# An antibody Fv against a DUF5678 domain

The surface this antibody covers is a largely hydrophobic stretch of strand flanked by loops bearing acidic side chains. It belongs to a DUF5678 domain-containing protein from Chloroflexota. All structures and binding effects here are computed, and would need confirming by experiment.

Target: MAKPAAQKKTIVEPDLTPYAGRWVAIVRGAITGVGASEQDARLASKYQRPKEEPSVVFVPEELSKRE

Starting Fv: VH: EVQLVQSGAELKKPGESLKISCKASGYDFTKRSIVWVRQMPGEGLEWMGSIYPKNSKTRYSLSFEGRVTFSVDKSTTTAYLQWSSLKVSDSAIYYCARNVVLSRYLVYFDPWGQGTLVTVSS VL: DIVMTQSPSSLSASVGDRVTITCRASQSIHQLLNWYQQKPGKAPKVLIYAANILLSGIPSRFSGSGSGSHFTLTISSLQPEDFATYYCQETSDSPGVTFGQGTKVEIK

In silico complex, binder last:
């Protein structure tokens, strides 16, 4: 197991706020693609990182909920 | 390093009051909510609610509203969970955690405190 | 209120096994689901957010999939340190969240 103090210096997950309403592809904590659809984001990521499979997420705007 | 260190185990009787603490370090305490989570013996995790230290804004789960109070002390970067009158059914482990926000709704709890065991028995 | 249901409630497995745990939401939550691991006597630790994004430092044998109302956590080759209870968590009504009831993974 890594030491608690050593893990504090690991790059934190990216801020996704700028991408609200779009799809974002992520590889090892880095944004590698952005698109209007899941496939567009995945393809953009594959162009930059052809050997790696991204995780792709839709960044929500407001979901019809109270805050 | 980001840490949340909780106060020690408590043994109480029904009807007594209690205030337990969660000391945060290693980040700007005012920029992230602290959440409280209950875990009853042998059971799963229950979100109790959250408090935003900058302005002390709270949100309570319907199950806990009116039963507990959250507060913070910004000068000591400490969050508190308190009961005015404990019941035996309050016996549980109570965790605090930092709410990490990557965007609207894309959130998770990291890190967690080590937990505070509260035992309430006659 | 959103109900999160995990299955199975418990399972026994051997080191090296492929383990799959499921989590179902009572309504669509898109990809707004996290996975946590809790070892006995320890606080939970986040493994995955947004259904399929692995946190830094989490071993690649852990993976998540799903969207809508059906989600899975897979451990491709179970290690001794993976015996724990796993919880899903929905965040679609953040700051309000709901945890699943947990799945205990035990040594066979």
């Amino acid at each position: 197991m890594a030491k608690p103090a050593a893990q504090k210096k690991t790059i934190v997950e990216p801020d996704l706020t700028p991408y609200a309403g779009r799809w974002v592809a992520i590889v090892r904590g880095a944004i590698t693609g952005v698109g209007a659809s899941e496939q567009d984001a995945r393809l953009a990521s594959k162009y930059q990182r052809p050997k790696e499979e991204p995780s792709v997420v839709f960044v929500p705007e407001e979901l019809s909920k109270r805050e | 390093e980001v840490q949340l260190v909780q106060s020690g185990a408590e043994l109480k009787k029904p009807g007594e009051s209690l205030k337990i603490s969660c000391k945060a370090s290693g980040y700007d305490f005012t920029k992230r909510s602290i959440v409280w989570v209950r875990q009853m013996p042998g059971e799963g995790l229950e979100w109790m609610g959250s408090i935003y230290p900058k302005n002390s804004k709270t949100r309570y789960s319907l199950s806990f509203e009116g039963r507990v109070t959250f507060s913070v002390d910004k000068s000591t970067t400490t969050a508190y969970l308190q009961w005015s009158s404990l019941k035996v059914s309050d016996s549980a482990i109570y965790y605090c955690a930092r709410n990490v926000v990557l965007s609207r709704y894309l959130v998770y709890f990291d890190p967690w405190g080590q937990g505070t065991l509260v035992t309430v028995s006659s | 209120d959103i109900v999160m249901t995990q299955s199975p409630s418990s399972l026994s497995a051997s080191v090296g096994d492929r383990v799959t745990i499921t989590c179902r939401a009572s309504q669509s939550i898109h990809q707004l689901l996290n996975w946590y691991q809790q070892k006995p006597g320890k606080a939970p630790k986040v493994l995955i957010y947004a259904a399929n994004i692995l946190l830094s430092g989490i071993p690649s044998r852990f993976s998540g999939s799903g969207s809508g109302s059906h989600f899975t956590l897979t451990i491709s080759s179970l290690q001794p340190e993976d015996f724990a209870t796993y919880y899903c968590q929905e965040t679609s009504d953040s700051p309000g969240v709901t945890f699943g009831q947990g799945t205990k993974v035990e040594i066979k």

HC and LC mark heavy- and light-chain residues, numbered sequentially along each chain; residues with neither mark are the target's. Each design is built on, and compared with, the best so far, called the working design.

## CDR-H3 and its surroundings

Problem: HC Leu106 in CDR-H3 rests on Val57, Val59 and Pro60, while HC Lys54 has no lasting contact. What happens with isoleucine in place of HC Leu106 and glycine in place of HC Lys54?

Solution: The modelled interface improves, and this becomes the working design. The pose shifts: HC Ile106 trades Val57 for Leu16, HC Glu1 forms a salt bridge with Lys8, and HC Val2 meets Lys9. HC Gly54 stays clear of the target. Isoleucine's branching may suit this hydrophobic patch, though neither substitution is tested alone.

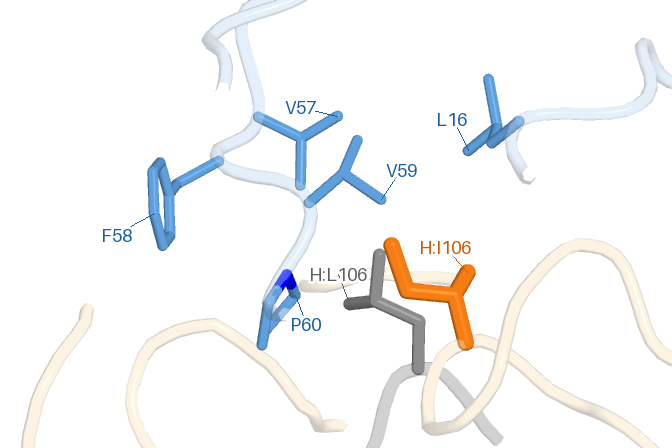
Isoleucine in place of HC Leu106 near Leu16, Val59 and Pro60, with the old side chain gray, the new orange and the target blue. These views use one predicted model apiece and draw its polar contacts as dashes; only those that persist from model to model count as bonds in the text.

Problem: HC Ser103 lies against Leu16, and the backbone of LC Asn52 hydrogen-bonds to Ser55. What about asparagine in place of HC Ser103 and glutamine in place of LC Asn52?

Solution: Predicted affinity decreases sharply, and no reliable complex emerges. Both side chains grow, so crowding is possible.

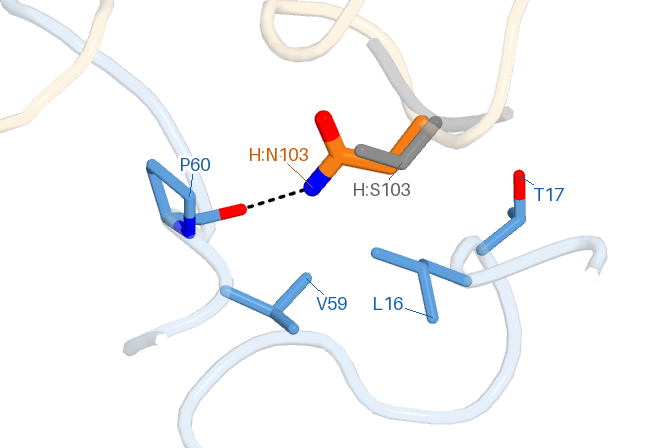
Asparagine in place of HC Ser103, beside Leu16 and Thr17.

Problem: HC Leu102 nestles against Glu13 and Leu16, pairing its backbone with Leu16 and Thr17; LC Gln27 grazes Lys65 and Arg66. How does arginine in place of HC Leu102 fare, with tyrosine in place of LC Gln27?

Solution: It is a predicted loss. HC Arg102 keeps the packing and pairing and bonds to the Glu13 backbone, but forms no salt bridge. LC Tyr27 finds no steady partner, and the HC Glu1 and HC Val2 contacts vanish, perhaps outweighing the new bonding.

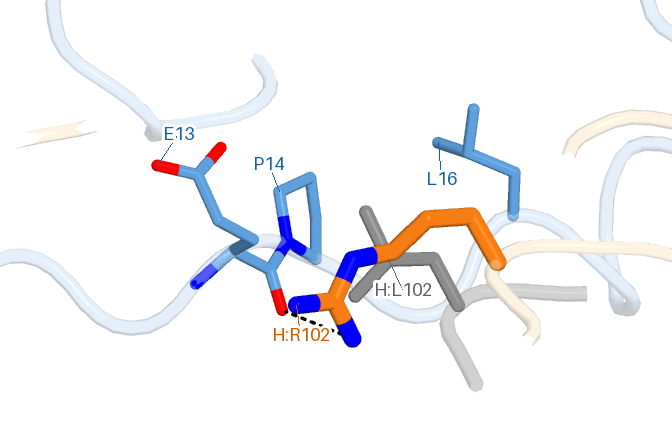
Arginine in place of HC Leu102, beside Glu13, Pro14 and Leu16.

Problem: HC Tyr108 brushes Glu13, and HC Asp110 forms a salt bridge with Lys9. What follows from aspartate in place of HC Tyr108 and isoleucine in place of HC Asp110?

Solution: The pair is predicted to impair binding severely, leaving the placement uncertain. Removing one charge pair while bringing an acid near Glu13 may be costly.

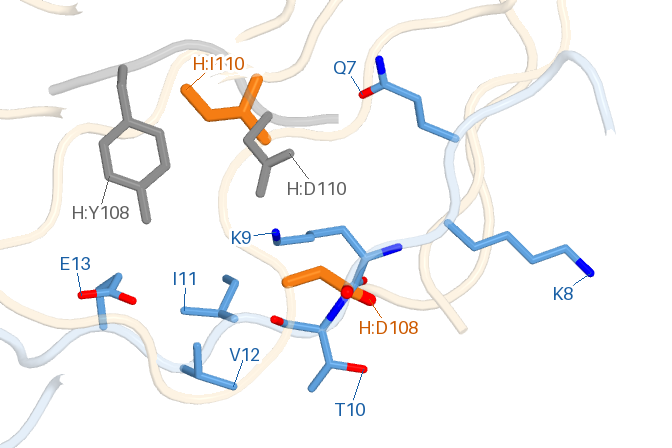
Aspartate in place of HC Tyr108 and isoleucine in place of HC Asp110, overlaid on the earlier pose near Lys9 and Glu13.

## The Pro60 loop

Problem: HC Tyr105 packs against and hydrogen-bonds to Glu62 and Leu63; LC Ser92 just reaches Leu63. What does leucine in place of HC Tyr105 do, with phenylalanine in place of LC Ser92?

Solution: The result is a predicted gain, and both substitutions are carried forward. HC Leu105 only skims Pro60, and LC Phe92 has no lasting contact. However, HC Arg104 now reaches Leu63 and the Glu61 backbone, and HC Ser103 meets Thr17. Removing the tyrosine ring may let its neighbors settle closer.

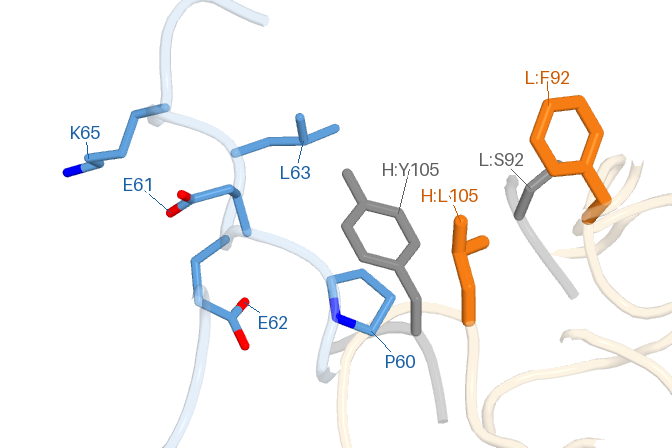
Leucine in place of HC Tyr105 and phenylalanine in place of LC Ser92, near Pro60, Glu62 and Leu63.

## The Leu16 loop and adjoining strand

Problem: HC Leu102 still holds Glu13, Leu16 and Thr17, and HC Asp110 holds Lys9. What about glutamate in place of HC Leu102 and glycine in place of HC Asp110?

Solution: The modelled interface deteriorates greatly. The Fv sits differently, with neither new residue engaged. Glutamate plausibly suits neither acidic Glu13 nor oily Leu16, and glycine cannot form a salt bridge.

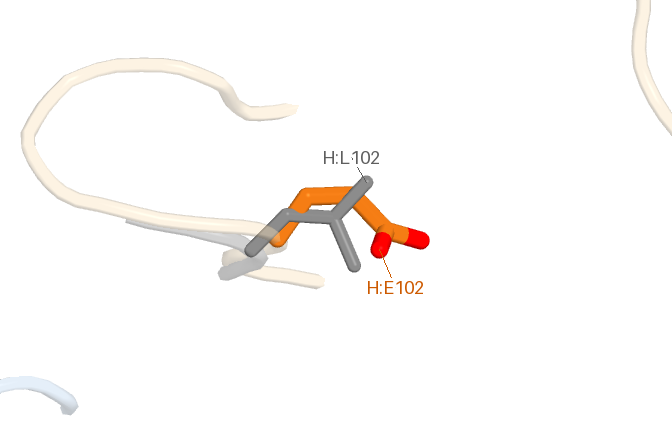
Glutamate in place of HC Leu102, with the old binder laid onto the new pose and no target residue near enough to draw.

Problem: LC Ile53 in CDR-L2 covers Ile26, Ser55 and Val57. What comes of threonine in place of LC Ile53, plus valine in place of HC Leu102 against Leu16?

Solution: A large predicted loss follows, in another pose. HC Val102 loses its hold, and LC Thr53 merely grazes Lys8. Both sites probably miss the hydrophobic bulk.

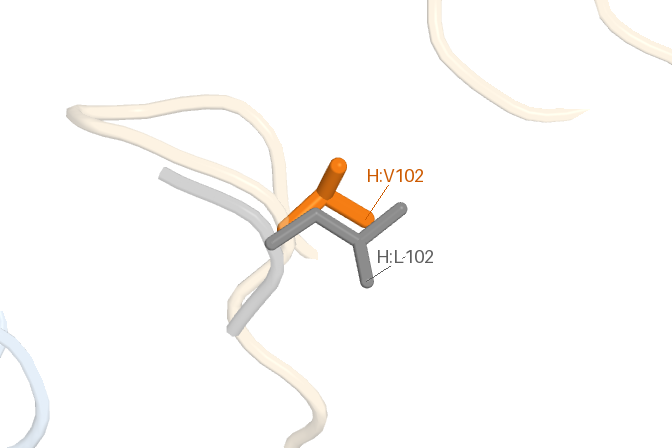
Valine in place of HC Leu102, with the old binder laid onto the new pose and no target residue in range.

Problem: HC Ser103 now touches Leu16 and Thr17, while HC Asp110 pairs with Lys9. How do methionine in place of HC Ser103 and tyrosine in place of HC Asp110 fare?

Solution: They are predicted to diminish binding greatly, and the complex cannot be placed reliably. Methionine may be too long, and tyrosine lacks the charge.

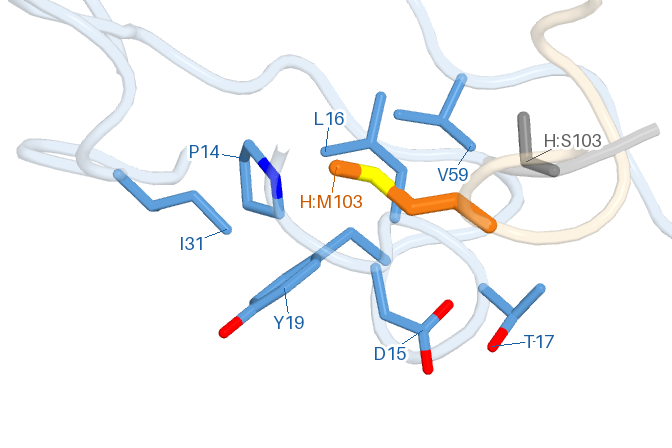
Methionine in place of HC Ser103, overlaid on the earlier pose near Leu16, Thr17 and Tyr19.

Problem: LC Gln31 lies on Val57 and hydrogen-bonds to the backbone of Val56 and Phe58. What happens with serine in place of LC Gln31 and isoleucine in place of HC Leu102, the partner of Glu13 and Leu16?

Solution: Predicted affinity decreases steeply, with no dependable pose. Serine is probably too short to reach the strand, and leucine's shape may matter beyond its hydrophobicity.

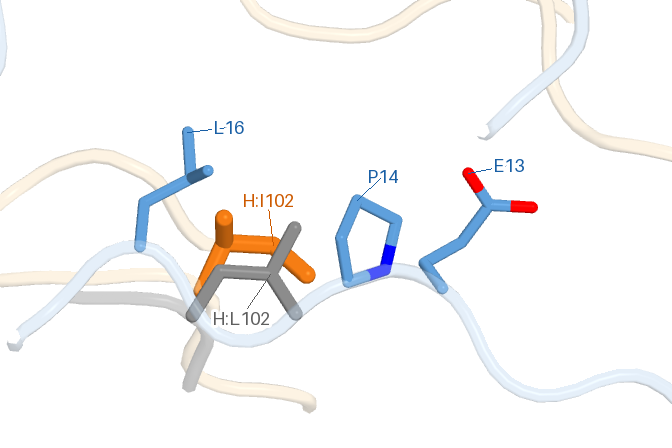
Isoleucine in place of HC Leu102, beside Glu13 and Leu16.

Problem: HC Ile106 sits against Leu16 and Pro60, and HC Tyr108 lightly touches Glu13. What about tyrosine in place of HC Ile106 and phenylalanine in place of HC Tyr108?

Solution: The predicted loss is large and the binding geometry unresolved. A ring may not fit where the isoleucine sits.

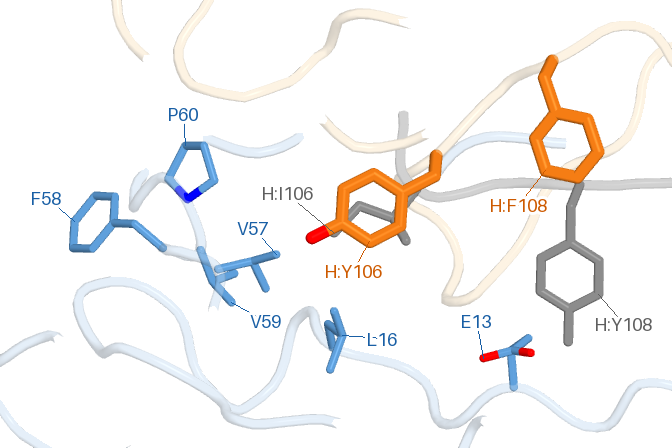
Tyrosine in place of HC Ile106 and phenylalanine in place of HC Tyr108, near Glu13, Leu16 and Pro60.

Problem: What results from aspartate in place of HC Ser103, against Leu16 and Thr17, with isoleucine in place of HC Asp110, the partner of Lys9?

Solution: These are predicted to impair binding heavily, yielding no trustworthy arrangement. A charge pressed against Leu16 could be to blame, as could the missing salt bridge.

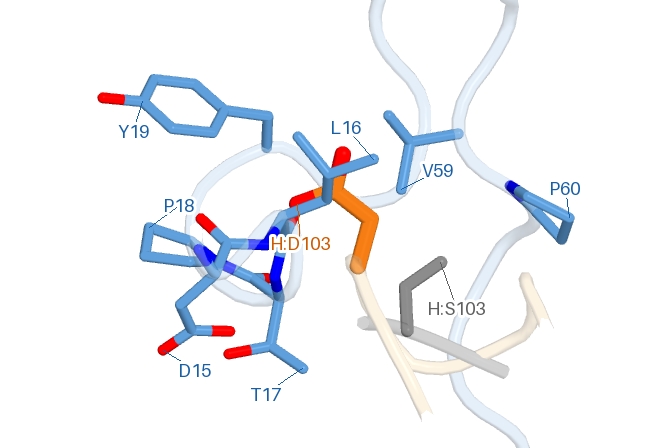
Aspartate in place of HC Ser103, overlaid on the earlier pose near Asp15, Leu16 and Thr17.

Problem: How does leucine in place of LC Gln31, which bonds to Val56 and Phe58, fare alongside isoleucine in place of HC Asp110 at Lys9?

Solution: Again predicted affinity decreases sharply, without a credible pose. Leucine has no amide to offer the strand's backbone, but its effect cannot be separated from the isoleucine's.

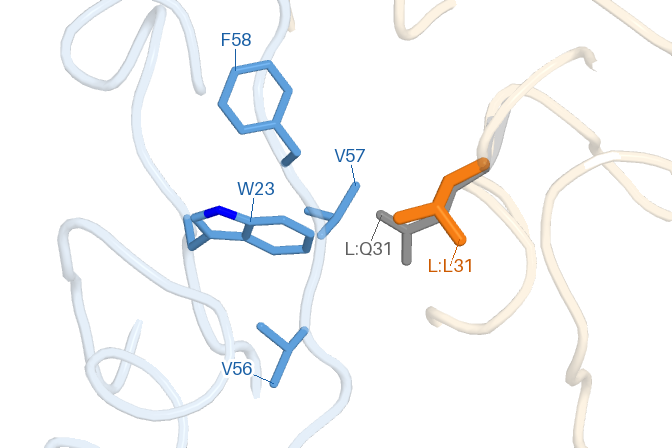
Leucine in place of LC Gln31, overlaid on the earlier pose near Val56, Val57 and Phe58.

Problem: LC Leu55 leans on Glu13. What follows from valine in place of LC Leu55 and arginine in place of HC Ser103, beside Leu16 and Thr17?

Solution: The modelled interface deteriorates badly, and the placement is doubtful. Arginine may overfill the serine's space, while valine may fall short of Glu13.

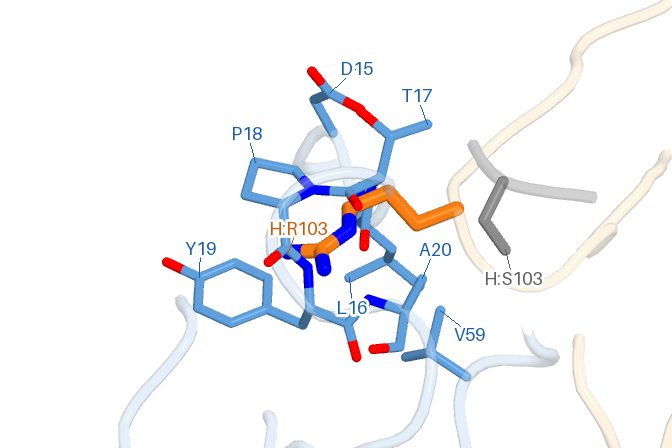
Arginine in place of HC Ser103, overlaid on the earlier pose near Asp15, Leu16 and Thr17.

## The hydrophobic patch and its rim

Problem: HC Leu105 skims Pro60, and HC Ile106 contacts Leu16 and Pro60. What if the starting residues return, with tyrosine in place of HC Leu105 and leucine in place of HC Ile106?

Solution: This brings a large predicted loss. HC Tyr105 engages Pro60 and Leu63, HC Leu106 returns to Val57, Val59 and Pro60, and LC Asp93 gains a salt bridge with Lys65. But HC Ser103 leaves Thr17, and HC Arg104 releases Glu61 and Leu63. The leucine–isoleucine pair evidently matters, perhaps by positioning those neighbors.

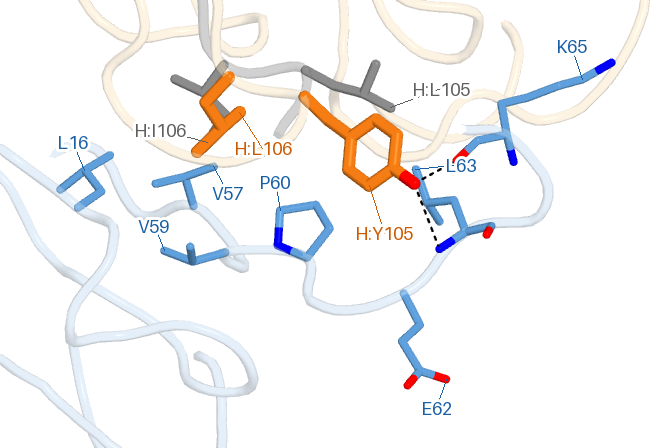
Tyrosine in place of HC Leu105 and leucine in place of HC Ile106, near Val57, Pro60 and Leu63.

Problem: What about valine in place of HC Ser103, at Leu16 and Thr17, with alanine in place of LC Ile53, at Ile26, Ser55 and Val57?

Solution: They are predicted to diminish binding severely, and no convincing complex forms. Valine may crowd the loop, while alanine would leave the strand's hydrophobic face uncovered.

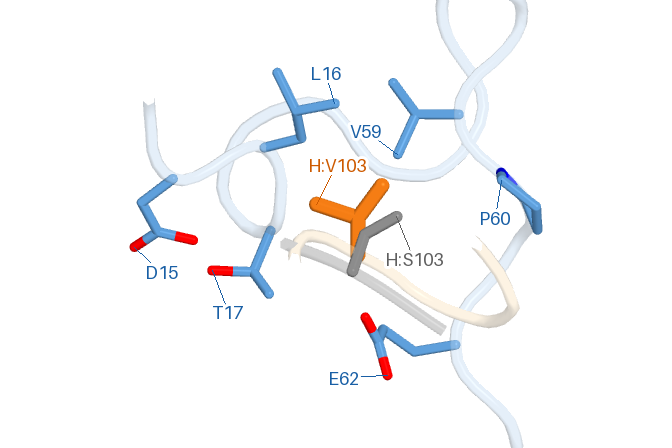
Valine in place of HC Ser103, overlaid on the earlier pose near Leu16 and Thr17.

Problem: HC Pro111 touches Gln7 and Lys9, while LC Asp93 has no steady partner. What do threonine in place of HC Pro111 and serine in place of LC Asp93 do?

Solution: The pair is predicted to boost binding and is kept, although neither new residue holds the target. The pose shifts, HC Val2 and HC Arg98 meet Thr10, HC Arg32 meets Ile11, and HC Asp110 loses Lys9. Removing the rigid proline may let this target segment reseat, but the contacts do not settle the cause.

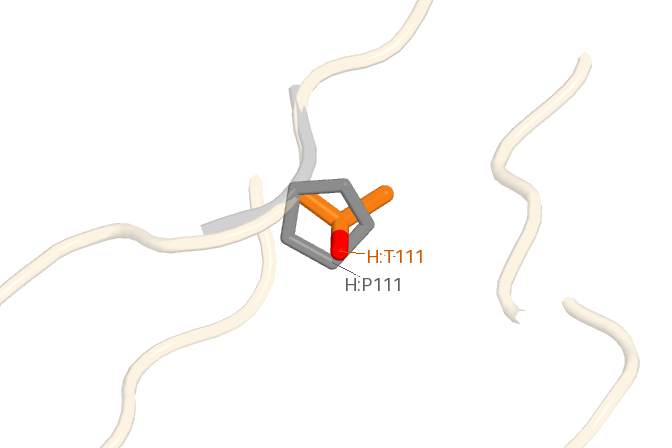
Threonine in place of HC Pro111, with the old binder laid onto the new pose and no target residue close enough to show.

## The whole interface

That design is the best overall, with a confidently modelled interface and a large predicted gain over the start. It carries HC Gly54, HC Leu105, HC Ile106, HC Thr111, LC Phe92 and LC Ser93.

Final Fv: VH: EVQLVQSGAELKKPGESLKISCKASGYDFTKRSIVWVRQMPGEGLEWMGSIYPGNSKTRYSLSFEGRVTFSVDKSTTTAYLQWSSLKVSDSAIYYCARNVVLSRLIVYFDTWGQGTLVTVSS VL: DIVMTQSPSSLSASVGDRVTITCRASQSIHQLLNWYQQKPGKAPKVLIYAANILLSGIPSRFSGSGSGSHFTLTISSLQPEDFATYYCQETFSSPGVTFGQGTKVEIK

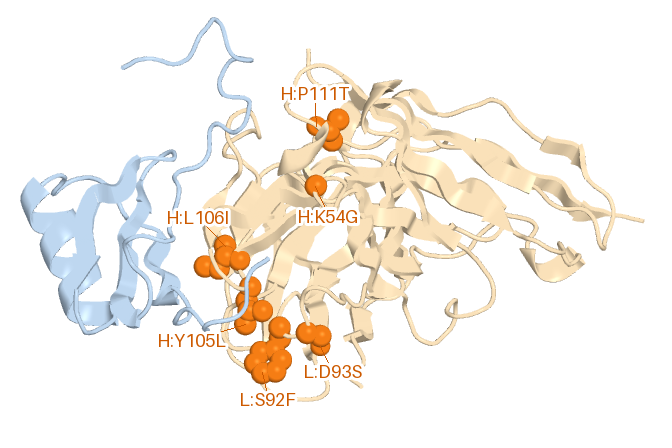
The final complex, with the target pale blue, the binder pale orange and side chains differing from the start as orange spheres.

Since substitutions come in pairs, preferences at single positions are inferences. Against Glu13, Leu16 and Thr17, the predictions favor HC Leu102 with its backbone pairing, followed by a small HC Ser103. Near Pro60 they favor aliphatic HC Leu105 and HC Ile106, with HC Arg104 reaching Glu61 and Leu63. Along the strand they favor the amide of LC Gln31 for the backbone and the hydrophobic bulk of LC Ile53 for Ile26 and Val57.

The predictions argue against enlarging HC Ser103, putting charged or β-branched residues at HC Leu102, shrinking LC Ile53, or placing rings at HC positions 105 and 106. HC Asp110 is safest retained, since every design replacing it fares far worse, yet its salt bridge appears dispensable when the heavy chain grips Thr10 and Ile11 instead.